A proline on a surface loop of the quinol monooxygenase YgiN, from Eubacteriales, lay against a cluster of aromatic side chains on the nanobody that began this design run. The rest of the site consisted of a short strand following that loop and a helical surface carrying both hydrophobic and charged residues. All structures and binding outcomes described here came from computation, and none was tested by experiment.

Target sequence: MIKVVAHNFVRDGCLSEFLAVVKTLVEETNSLDPGCLSYAMYQDLSDPLRVTCIEEWASEETMNSHLKSAHFRKSVEDLLPYCAKPTEASLYKKLF

Starting nanobody sequence: EVQLVESGGGLVQAGGSLRLSCVASGITSSPFIWAWYRQPPGNERDWVATIIGDTPLYADSVKGRFTVSRDNAKNTLYLQMNSLEPEDTATYYCWDGRHSIWGQGTLVTVSS

The two are predicted to dock like this:
Amino acid sequence: MIKVVAHNFVRDGCLSEFLAVVKTLVEETNSLDPGCLSYAMYQDLSDPLRVTCIEEWASEETMNSHLKSAHFRKSVEDLLPYCAKPTEASLYKKLF
Amino acid sequence: EVQLVESGGGLVQAGGSLRLSCVASGITSSPFIWAWYRQPPGNERDWVATIIGDTPLYADSVKGRFTVSRDNAKNTLYLQMNSLEPEDTATYYCWDGRHSIWGQGTLVTVSS
């Protein structure tokens, strides 16, 4: 099981456009990607332009299949104009 | 202390090729998200390519001409640039998506 935390930094004035793209990504990931255990977007309570994807994958193999999917690759390209800086991401294994 | 050092920039004729390297030091493993950006003279920094794990992604302006790759044993990110155009002239920067750090940049100049 792999946990992913991916922080996005939305460009001022672009939140609605950003959210529209990531809403579709979340829906498609949950419906199309085998081994997706959890995939959701969260908005920071203090900074509405910080939007974080928190994900769980059954295995590295299932996560890698998601990264290669057409819906993920399209969303990355579609989000570029709406982001102020690059996405930061960390991967974790569960310890207990 | 994590540092990124880019190399391989230089002067090249239009139509030519160049390979950039970015070596990460002060880390125990290569970043999962690694990227190349470029800053043309007098302009903002633009995205060029990202590698997520082993999955590459490209800006439309470089798709088909540039290839991003990684060698995790050497903690090195590469950018192979083919069919270079004068518009590719820029300082190229490496970005580490885990530690949120930039390298110092390497200048690429494409002459016509």
């Amino acid at each position: 099981m792999i946990k992913v935390v991916a922080h996005n930094f939305v460009r001022d004035g672009c939140l609605s456009e950003f959210l529209a793209v990531v809403k579709t990504l979340v829906e498609e990931t949950n419906s199309l990607d085998p081994g997706c255990l959890s995939y959701a977007m969260y908005q920071d309570l203090s900074d509405p332009l910080r939007v974080t994807c928190i994900e769980e994958w059954a295995s590295e193999e299932t996560m890698n299949s998601h990264l290669k999917s057409a819906h993920f690759r399209k969303s990355v390209e579609d989000l570029l104009p709406y982001c102020a800086k690059p996405t930061e991401a960390s991967l974790y294994k569960k310890l207990f | 202390e994590v540092q990124l050092v880019e190399s391989g920039g230089g002067l090249v004729q239009a139509g030519g090729s160049l390979r950039l390297s970015c070596v990460a030091s002060g880390i125990t493993s290569s970043p999962f998200i690694w990227a190349w950006y470029r800053q043309p003279p007098g302009n903002e920094r633009d995205w060029v390519a990202t590698i997520i794990g082993d999955t590459p992604l490209y800006a439309d302006s470089v798709k088909g001409r540039f290839t991003v790759s990684r060698d995790n044993a050497k903690n090195t990110l590469y950018l192979q640039m083919n069919s270079l155009e004068p518009e590719d002239t820029a300082t190229y920067y490496c970005w580490d998506g885990r530690h949120s750090i930039w390298g110092q940049g390497t200048l690429v100049t494409v002459s016509s």

Residues are numbered sequentially along each chain, without an antibody numbering scheme. The proline was the target's Pro86, and the binder met it with Tyr37, Trp95 and Trp102. The binder's CDR3 lay along the target's strand at Glu88 and Ala89, its CDR2 rested on the helical surface around Leu67, and its CDR1 reached both regions. Each round made one swap in the binder and compared the result with the running best, which at first was the starting design.

Round 1 put threonine in place of Ser100, a CDR3 residue that lay against the target's Glu88 and hydrogen-bonded to it. With this swap, the running best was predicted to remain by far the better binder. The variant had no reliable modelled position on the target. Threonine keeps the hydroxyl but adds a methyl group near the backbone, which this version of the loop may have accommodated poorly. Ser100 stayed.

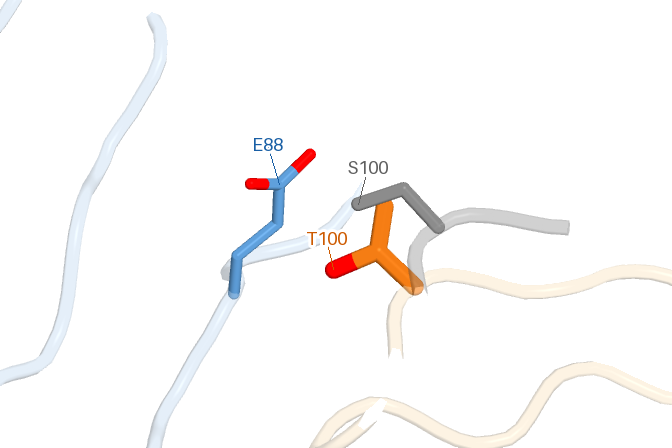
Threonine in place of Ser100 near Glu88, with the old side chain in gray, the new one in orange and the target in blue. Only one of the repeated predictions is pictured each time, with dashes for its possible hydrogen bonds; the text follows the consensus of the predictions, so the two can differ.

Round 2 put arginine in place of Gly53, a CDR2 residue with no consistent contact with the target. The resulting nanobody was predicted to be a tighter binder than the running best. Arg53 lay against the target's Glu60 and formed a salt bridge with it. The long, positively charged side chain probably helped by reaching a helical carboxylate that glycine could not engage. This variant became the running best.

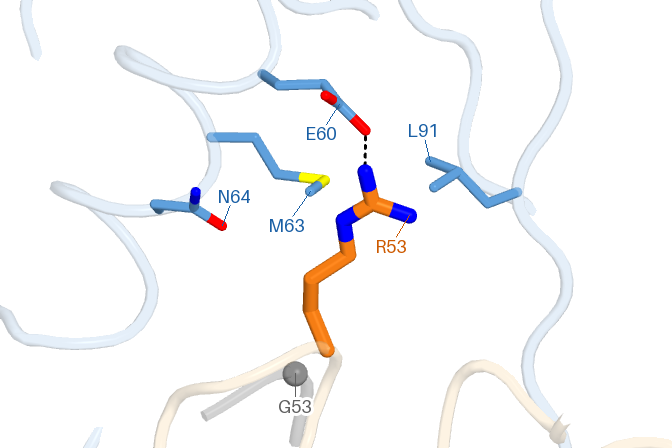
Arginine in place of Gly53, with the target's Glu60, Met63, Asn64 and Leu91.

Round 3 again put threonine in place of Ser100, the hydrogen-bonding partner of the target's Glu88, now with Arg53 present. The predicted interface was much poorer than that of the running best. Thr100 still touched Glu88, but without the hydrogen bond. Elsewhere, the binder's Phe32 gained contact with Leu67 and its Lys63 formed a salt bridge with Glu77, while its Trp47 left Val76 and its Thr55 left Lys68. The scattered changes suggested a shift of the whole binder, with no single clear cause for the loss. The swap was discarded.

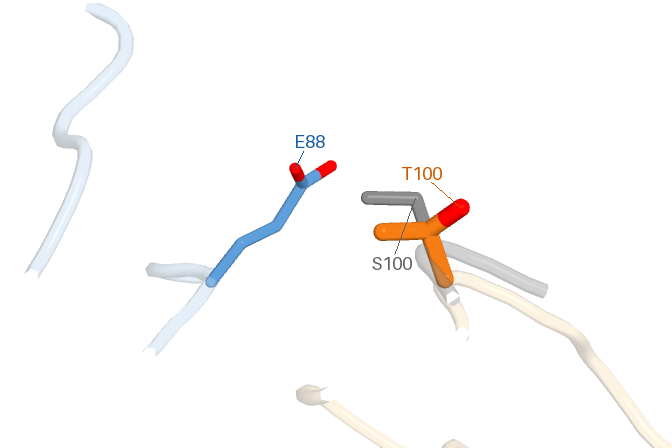
Threonine in place of Ser100, beside the target's Glu88.

Round 4 put leucine in place of Gly97, the CDR3 residue whose backbone hydrogen-bonded to the backbone of the target's Ala89. In this variant, the binder's predicted hold was far weaker, and no dependable binding arrangement emerged. Such a bond requires the two main chains to approach closely, so there was probably little room for a side chain. Gly97 was retained.

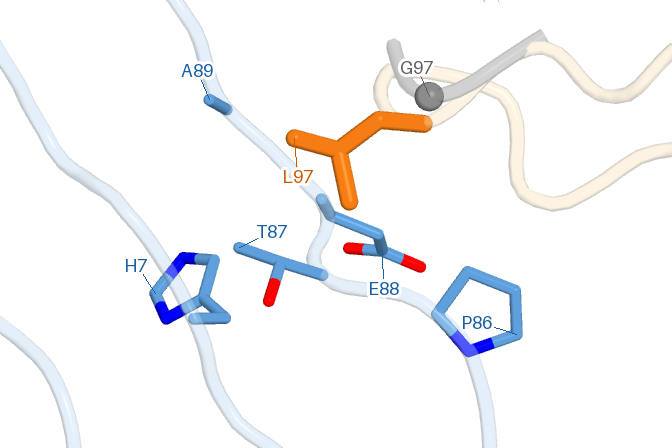
Leucine in place of Gly97, laid onto the earlier design's pose, with the target's His7 and Pro86 through Ala89.

Round 5 put tryptophan in place of Leu57, which rested on the target's Arg73 from CDR2. With tryptophan present, the hold was expected to loosen greatly. The complex could not be modelled with confidence. A broad, rigid indole may have been too large for the space that leucine occupied against the helix. The running best was unchanged.

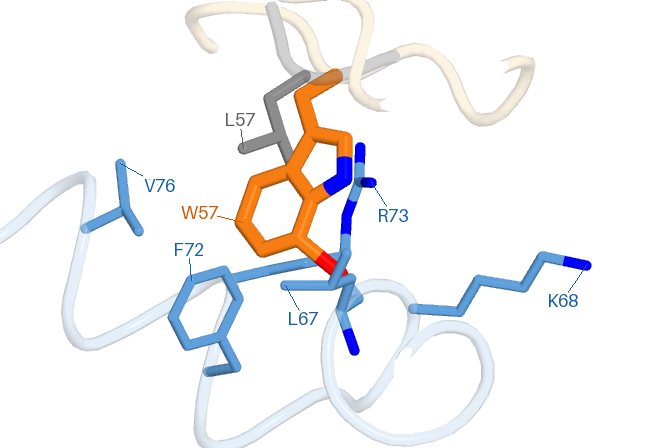
Tryptophan in place of Leu57, with the target's Leu67, Lys68, Phe72, Arg73 and Val76.

Round 6 put glutamate in place of Pro56, a CDR2 residue that hydrogen-bonded to the target's Arg73 through its own backbone. The variant was predicted to roughly match the running best. Glu56 made the same backbone bond and added no salt bridge. Because the contact belonged to the main chain, the side chain apparently mattered little. With nothing gained, Pro56 was kept.

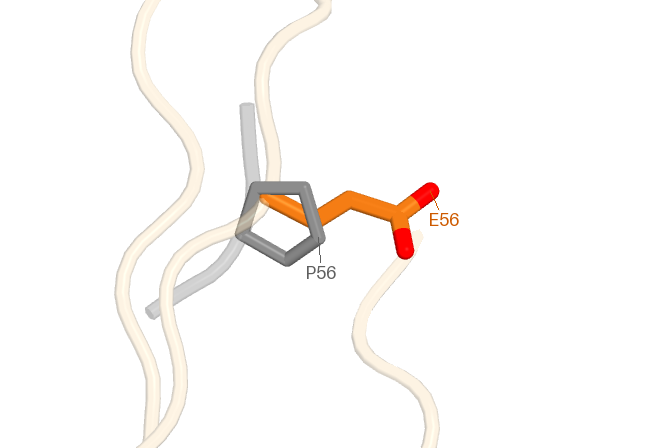
Glutamate in place of Pro56, with no target residue close enough to be drawn.

Round 7 put glutamine in place of Arg98, a CDR3 residue that only grazed the target's Ala89 and Ser90. The resulting design was predicted to bind more tightly than the running best. Gln98 brushed the same residues just as lightly, so the contacts did not explain the gain. A shorter, uncharged but still polar side chain may simply have suited the loop better. Gln98 was carried forward with Arg53.

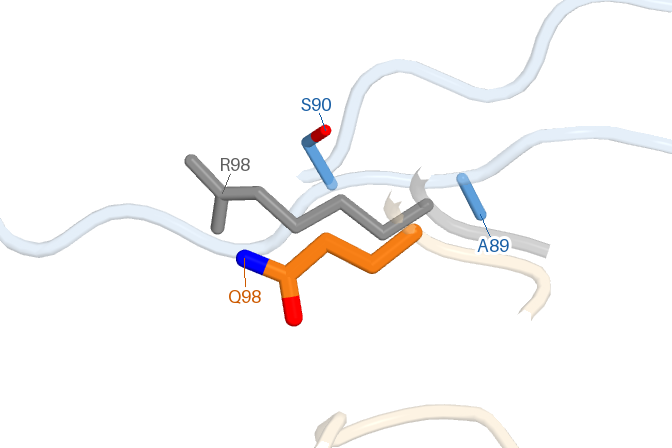
Glutamine in place of Arg98, near the target's Ala89 and Ser90.

Round 8 put arginine in place of Gly97, at the main-chain hydrogen bond with the target's Ala89. The computed interface fell far below that of the running best, and the binder found no convincing position. Although the target's acidic Glu88 was nearby, any attraction was probably outweighed by the difficulty of fitting a long side chain against the strand. The swap was dropped.

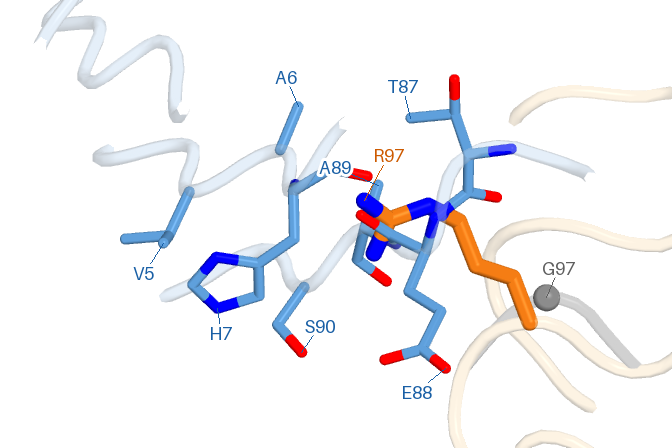
Arginine in place of Gly97, laid onto the earlier design's pose, with the target's Val5 through His7 and Thr87 through Ser90.

Round 9 put asparagine in place of the same Gly97, opposite the target's Ala89. In the asparagine variant, the predicted hold was much weaker, again with no trustworthy arrangement of the complex. Asparagine is fairly small and can adopt some of the backbone conformations favored by glycine, so the result suggested that even modest bulk was unwelcome. Glycine remained.

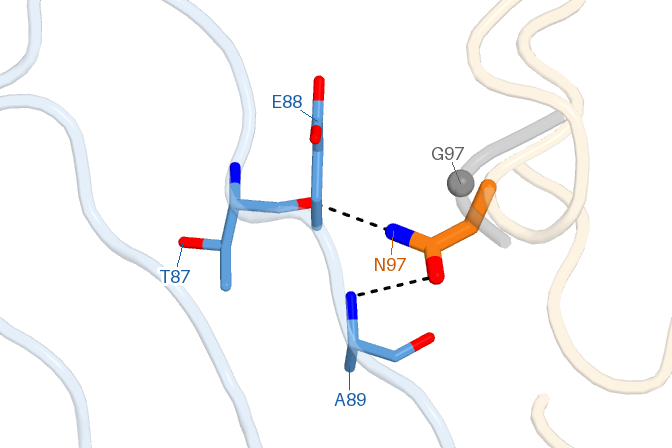
Asparagine in place of Gly97, with the target's Thr87, Glu88 and Ala89.

Round 10 put leucine in place of Thr55, a CDR2 residue lying on the target's Leu67 and Lys68. With leucine there, the hold was predicted to loosen considerably. Leu55 kept those contacts and also reached Asn64, while the binder's Lys63 came near the target's like-charged Arg73. Touching more of the target had not helped. The larger side chain may have nudged the binder out of position, and it had no hydroxyl to offer this partly polar surface. Thr55 was kept.

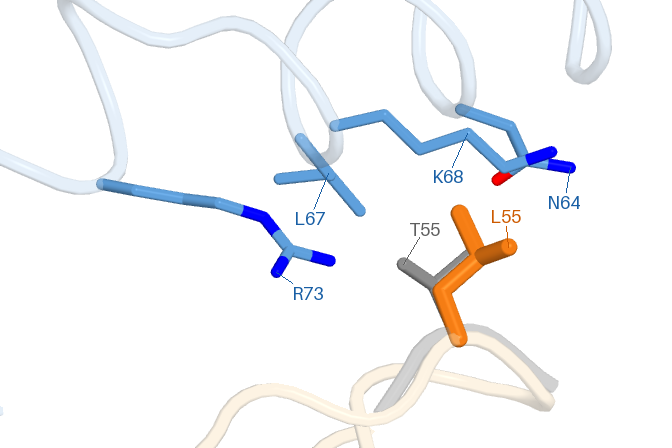
Leucine in place of Thr55, with the target's Asn64, Leu67, Lys68 and Arg73.

Round 11 put proline in place of Gly97, the backbone partner of the target's Ala89. The running best was expected to outperform this variant by a wide margin, and no reliable complex was obtained. Proline restricts the backbone and lacks an amide hydrogen, either of which could have disrupted pairing with the strand. It was not adopted.

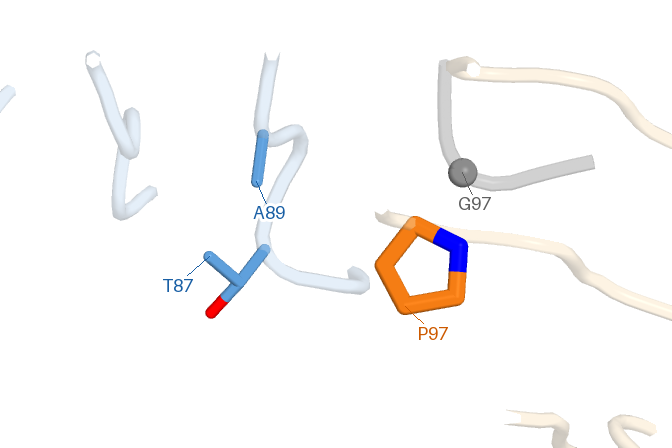
Proline in place of Gly97, near the target's Thr87 and Ala89.

Round 12 put asparagine in place of Ile33, a CDR1 residue in contact with the target's Ala89. The resulting nanobody was predicted to be a much looser binder than the running best. Asn33 hydrogen-bonded to the backbone of the target's Thr87 but no longer lay on Ala89. The new bond probably could not repay the loss of nonpolar contact and the cost of taking an amide out of water. Ile33 stayed.

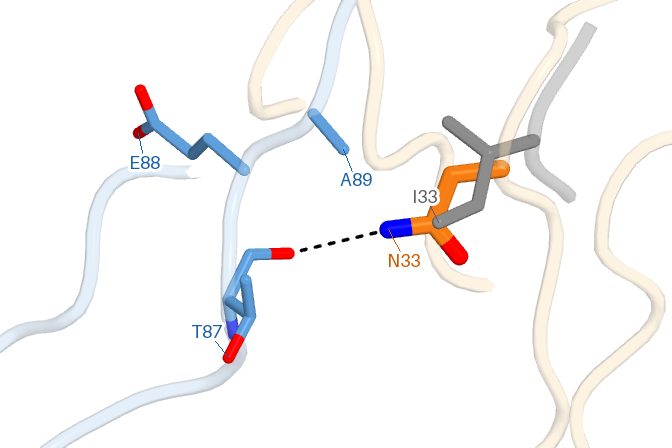
Asparagine in place of Ile33, with the target's Thr87, Glu88 and Ala89.

Round 13 put methionine in place of Ile33, at the same contact with the target's Ala89. The predicted interface was about equal to that of the running best. Met33 covered Ala89 and extended to Glu88, although the binder's Lys63 again approached the positive charge of the target's Arg73. Taken with the asparagine result, this suggested that hydrophobic character mattered more here than exact shape. The running best kept its isoleucine.

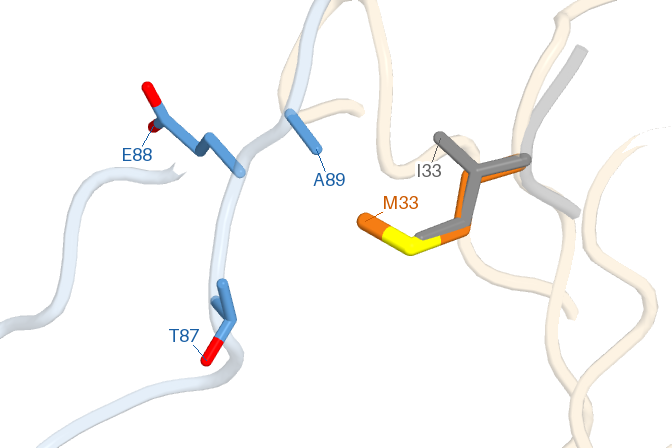
Methionine in place of Ile33, with the target's Thr87, Glu88 and Ala89.

Round 14 returned to leucine in place of Gly97, across from the target's Ala89, this time with Gln98 as its neighbor. The variant's predicted hold was far weaker, and its position on the target was once more uncertain. Changing the adjacent residue had apparently made no room beside the strand. Gly97 was left in place.

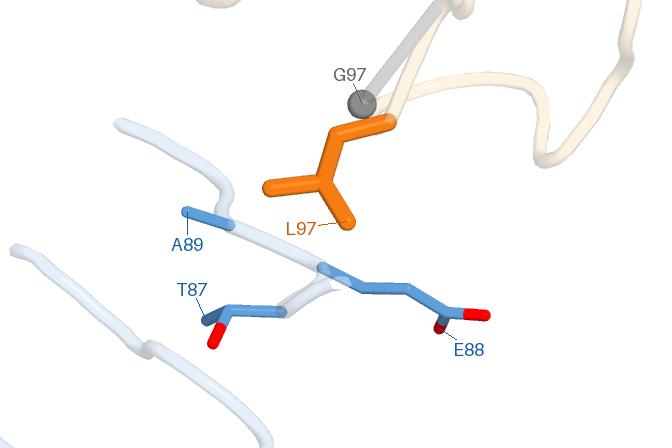
Leucine in place of Gly97, laid onto the earlier design's pose, with the target's Thr87, Glu88 and Ala89.

Round 15 put methionine in place of Phe32, whose ring extended from CDR1 across the target's Ala89, Ser90 and Leu91. With methionine present, the hold was expected to slacken sharply. Met32 retained only the contact with Leu91. The binder's Ile33 also reached Leu91, its Trp47 met Glu77 and its Thr55 hydrogen-bonded to Asn64, but these additions did not compensate. A narrow, flexible chain probably could not cover the strand as a flat aromatic ring did. Phe32 was retained.

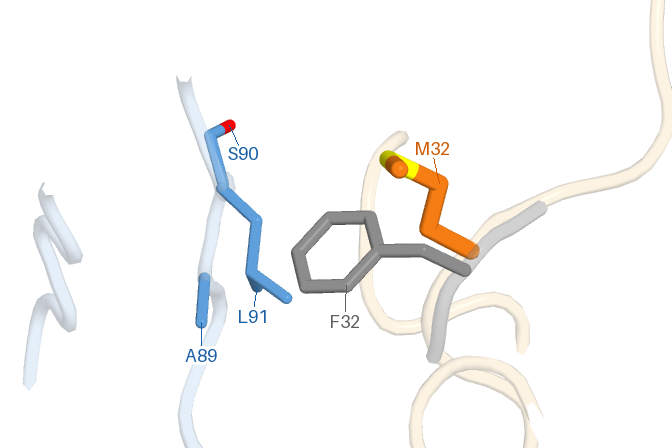
Methionine in place of Phe32, with the target's Ala89, Ser90 and Leu91.

Round 16 put lysine in place of Arg53, which lay against the target's Glu60 and formed a salt bridge with it. The running best was predicted to remain the better binder. Lys53 preserved both interactions, while the binder's Phe32 lost contact with Ser90. Positive charge alone therefore seemed insufficient, and arginine's longer reach and broad guanidinium group may have seated the binder better. Arg53 stayed.

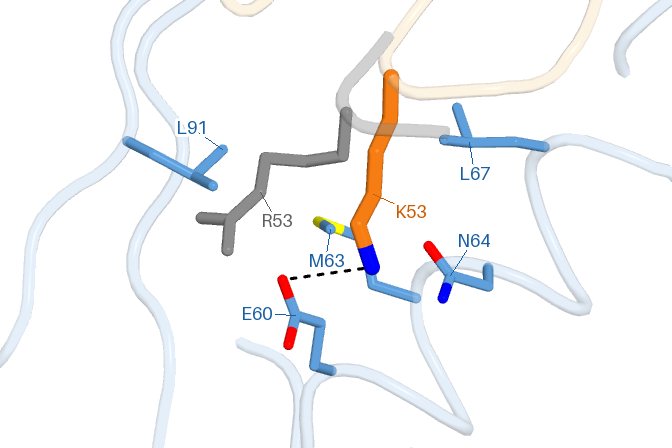
Lysine in place of Arg53, with the target's Glu60, Met63, Asn64, Leu67 and Leu91.

Round 17 put isoleucine in place of Gln98, which made only glancing contact with the target's Ala89 and Ser90. The resulting design was predicted to bind far more loosely than the running best, and it could not be placed reliably. A hydrophobic, beta-branched residue next to Gly97 may have disturbed the loop in a way that unbranched, polar glutamine and arginine did not. Gln98 was kept.

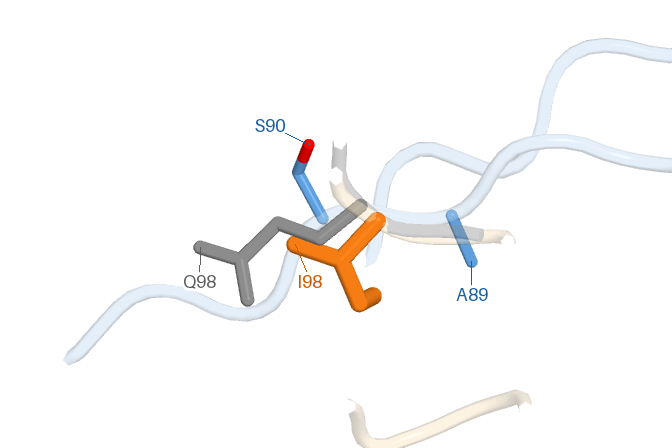
Isoleucine in place of Gln98, near the target's Ala89 and Ser90.

Round 18 put threonine in place of Ser100, which still touched and hydrogen-bonded to the target's Glu88, now in a design carrying both Arg53 and Gln98. The predicted interface was better than that of the running best. Thr100 lay against Glu88 without the hydrogen bond. The binder's Phe32 gained Leu67 and lost Ser90, its Ile33 reached Thr87, and its Trp47 met Glu77. Its Asp60 also ceased to sit near the like-charged Glu77.

Those changes may have helped, but the local contact could not explain the reversal, since it was the same as in round 3. The only sequence difference from that variant was Gln98, which suggested that threonine's effect depended on the rest of CDR3. Thr100 was carried forward.

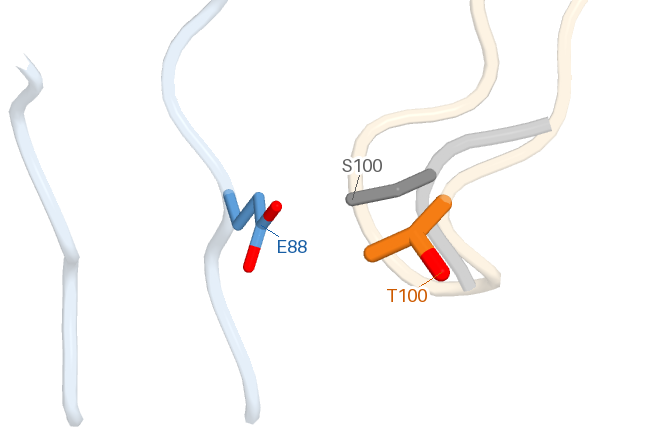
Threonine in place of Ser100, next to the target's Glu88.

The best design overall thus carried arginine in place of Gly53, glutamine in place of Arg98 and threonine in place of Ser100. It was predicted to bind far better than the starting nanobody, and its interface was modelled with confidence.

Final nanobody sequence: EVQLVESGGGLVQAGGSLRLSCVASGITSSPFIWAWYRQPPGNERDWVATIIRDTPLYADSVKGRFTVSRDNAKNTLYLQMNSLEPEDTATYYCWDGQHTIWGQGTLVTVSS

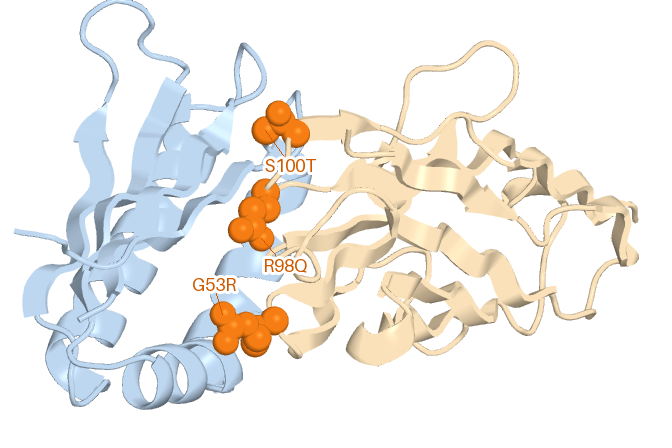
The whole final complex, with the target in pale blue, the binder in pale orange and the side chains that differ from the start as orange spheres.

Along the target's strand, the predictions favored a close approach with nonpolar cover. The binder's Gly97 paired its backbone with Ala89, and none of the replacements tried was tolerated. Position 32 did best with an aromatic ring, which in the final model spanned Met63, Leu67, Ala89 and Leu91. Position 33 needed a hydrophobic side chain, either isoleucine or methionine. Neutral, polar glutamine was preferred at position 98, and threonine was favored at position 100 only in the design that already had that glutamine.

On the helical surface, the predictions favored arginine at binder position 53, where it finally paired with Glu60, hydrogen-bonded to Asn64 and lay on Leu67. They also favored the smaller residue tried at each of two nearby positions: Thr55, which ended hydrogen-bonded to the backbone of Leu67, and Leu57, against Arg73, Val76 and Glu77. Position 56 accepted either proline or glutamate. Other parts of the interface were never varied, including the aromatic cluster on the target's Pro86, the binder's Ile52 on Leu67 and Phe72, its Trp47 on Leu80 and Pro81, and its Tyr58 and Lys63 at Glu77.

The changes to avoid, by these predictions, were any side chain at position 97, extra bulk at 55 or 57, loss of the ring at 32, a small polar residue at 33, lysine for arginine at 53, and a branched hydrophobic residue at 98.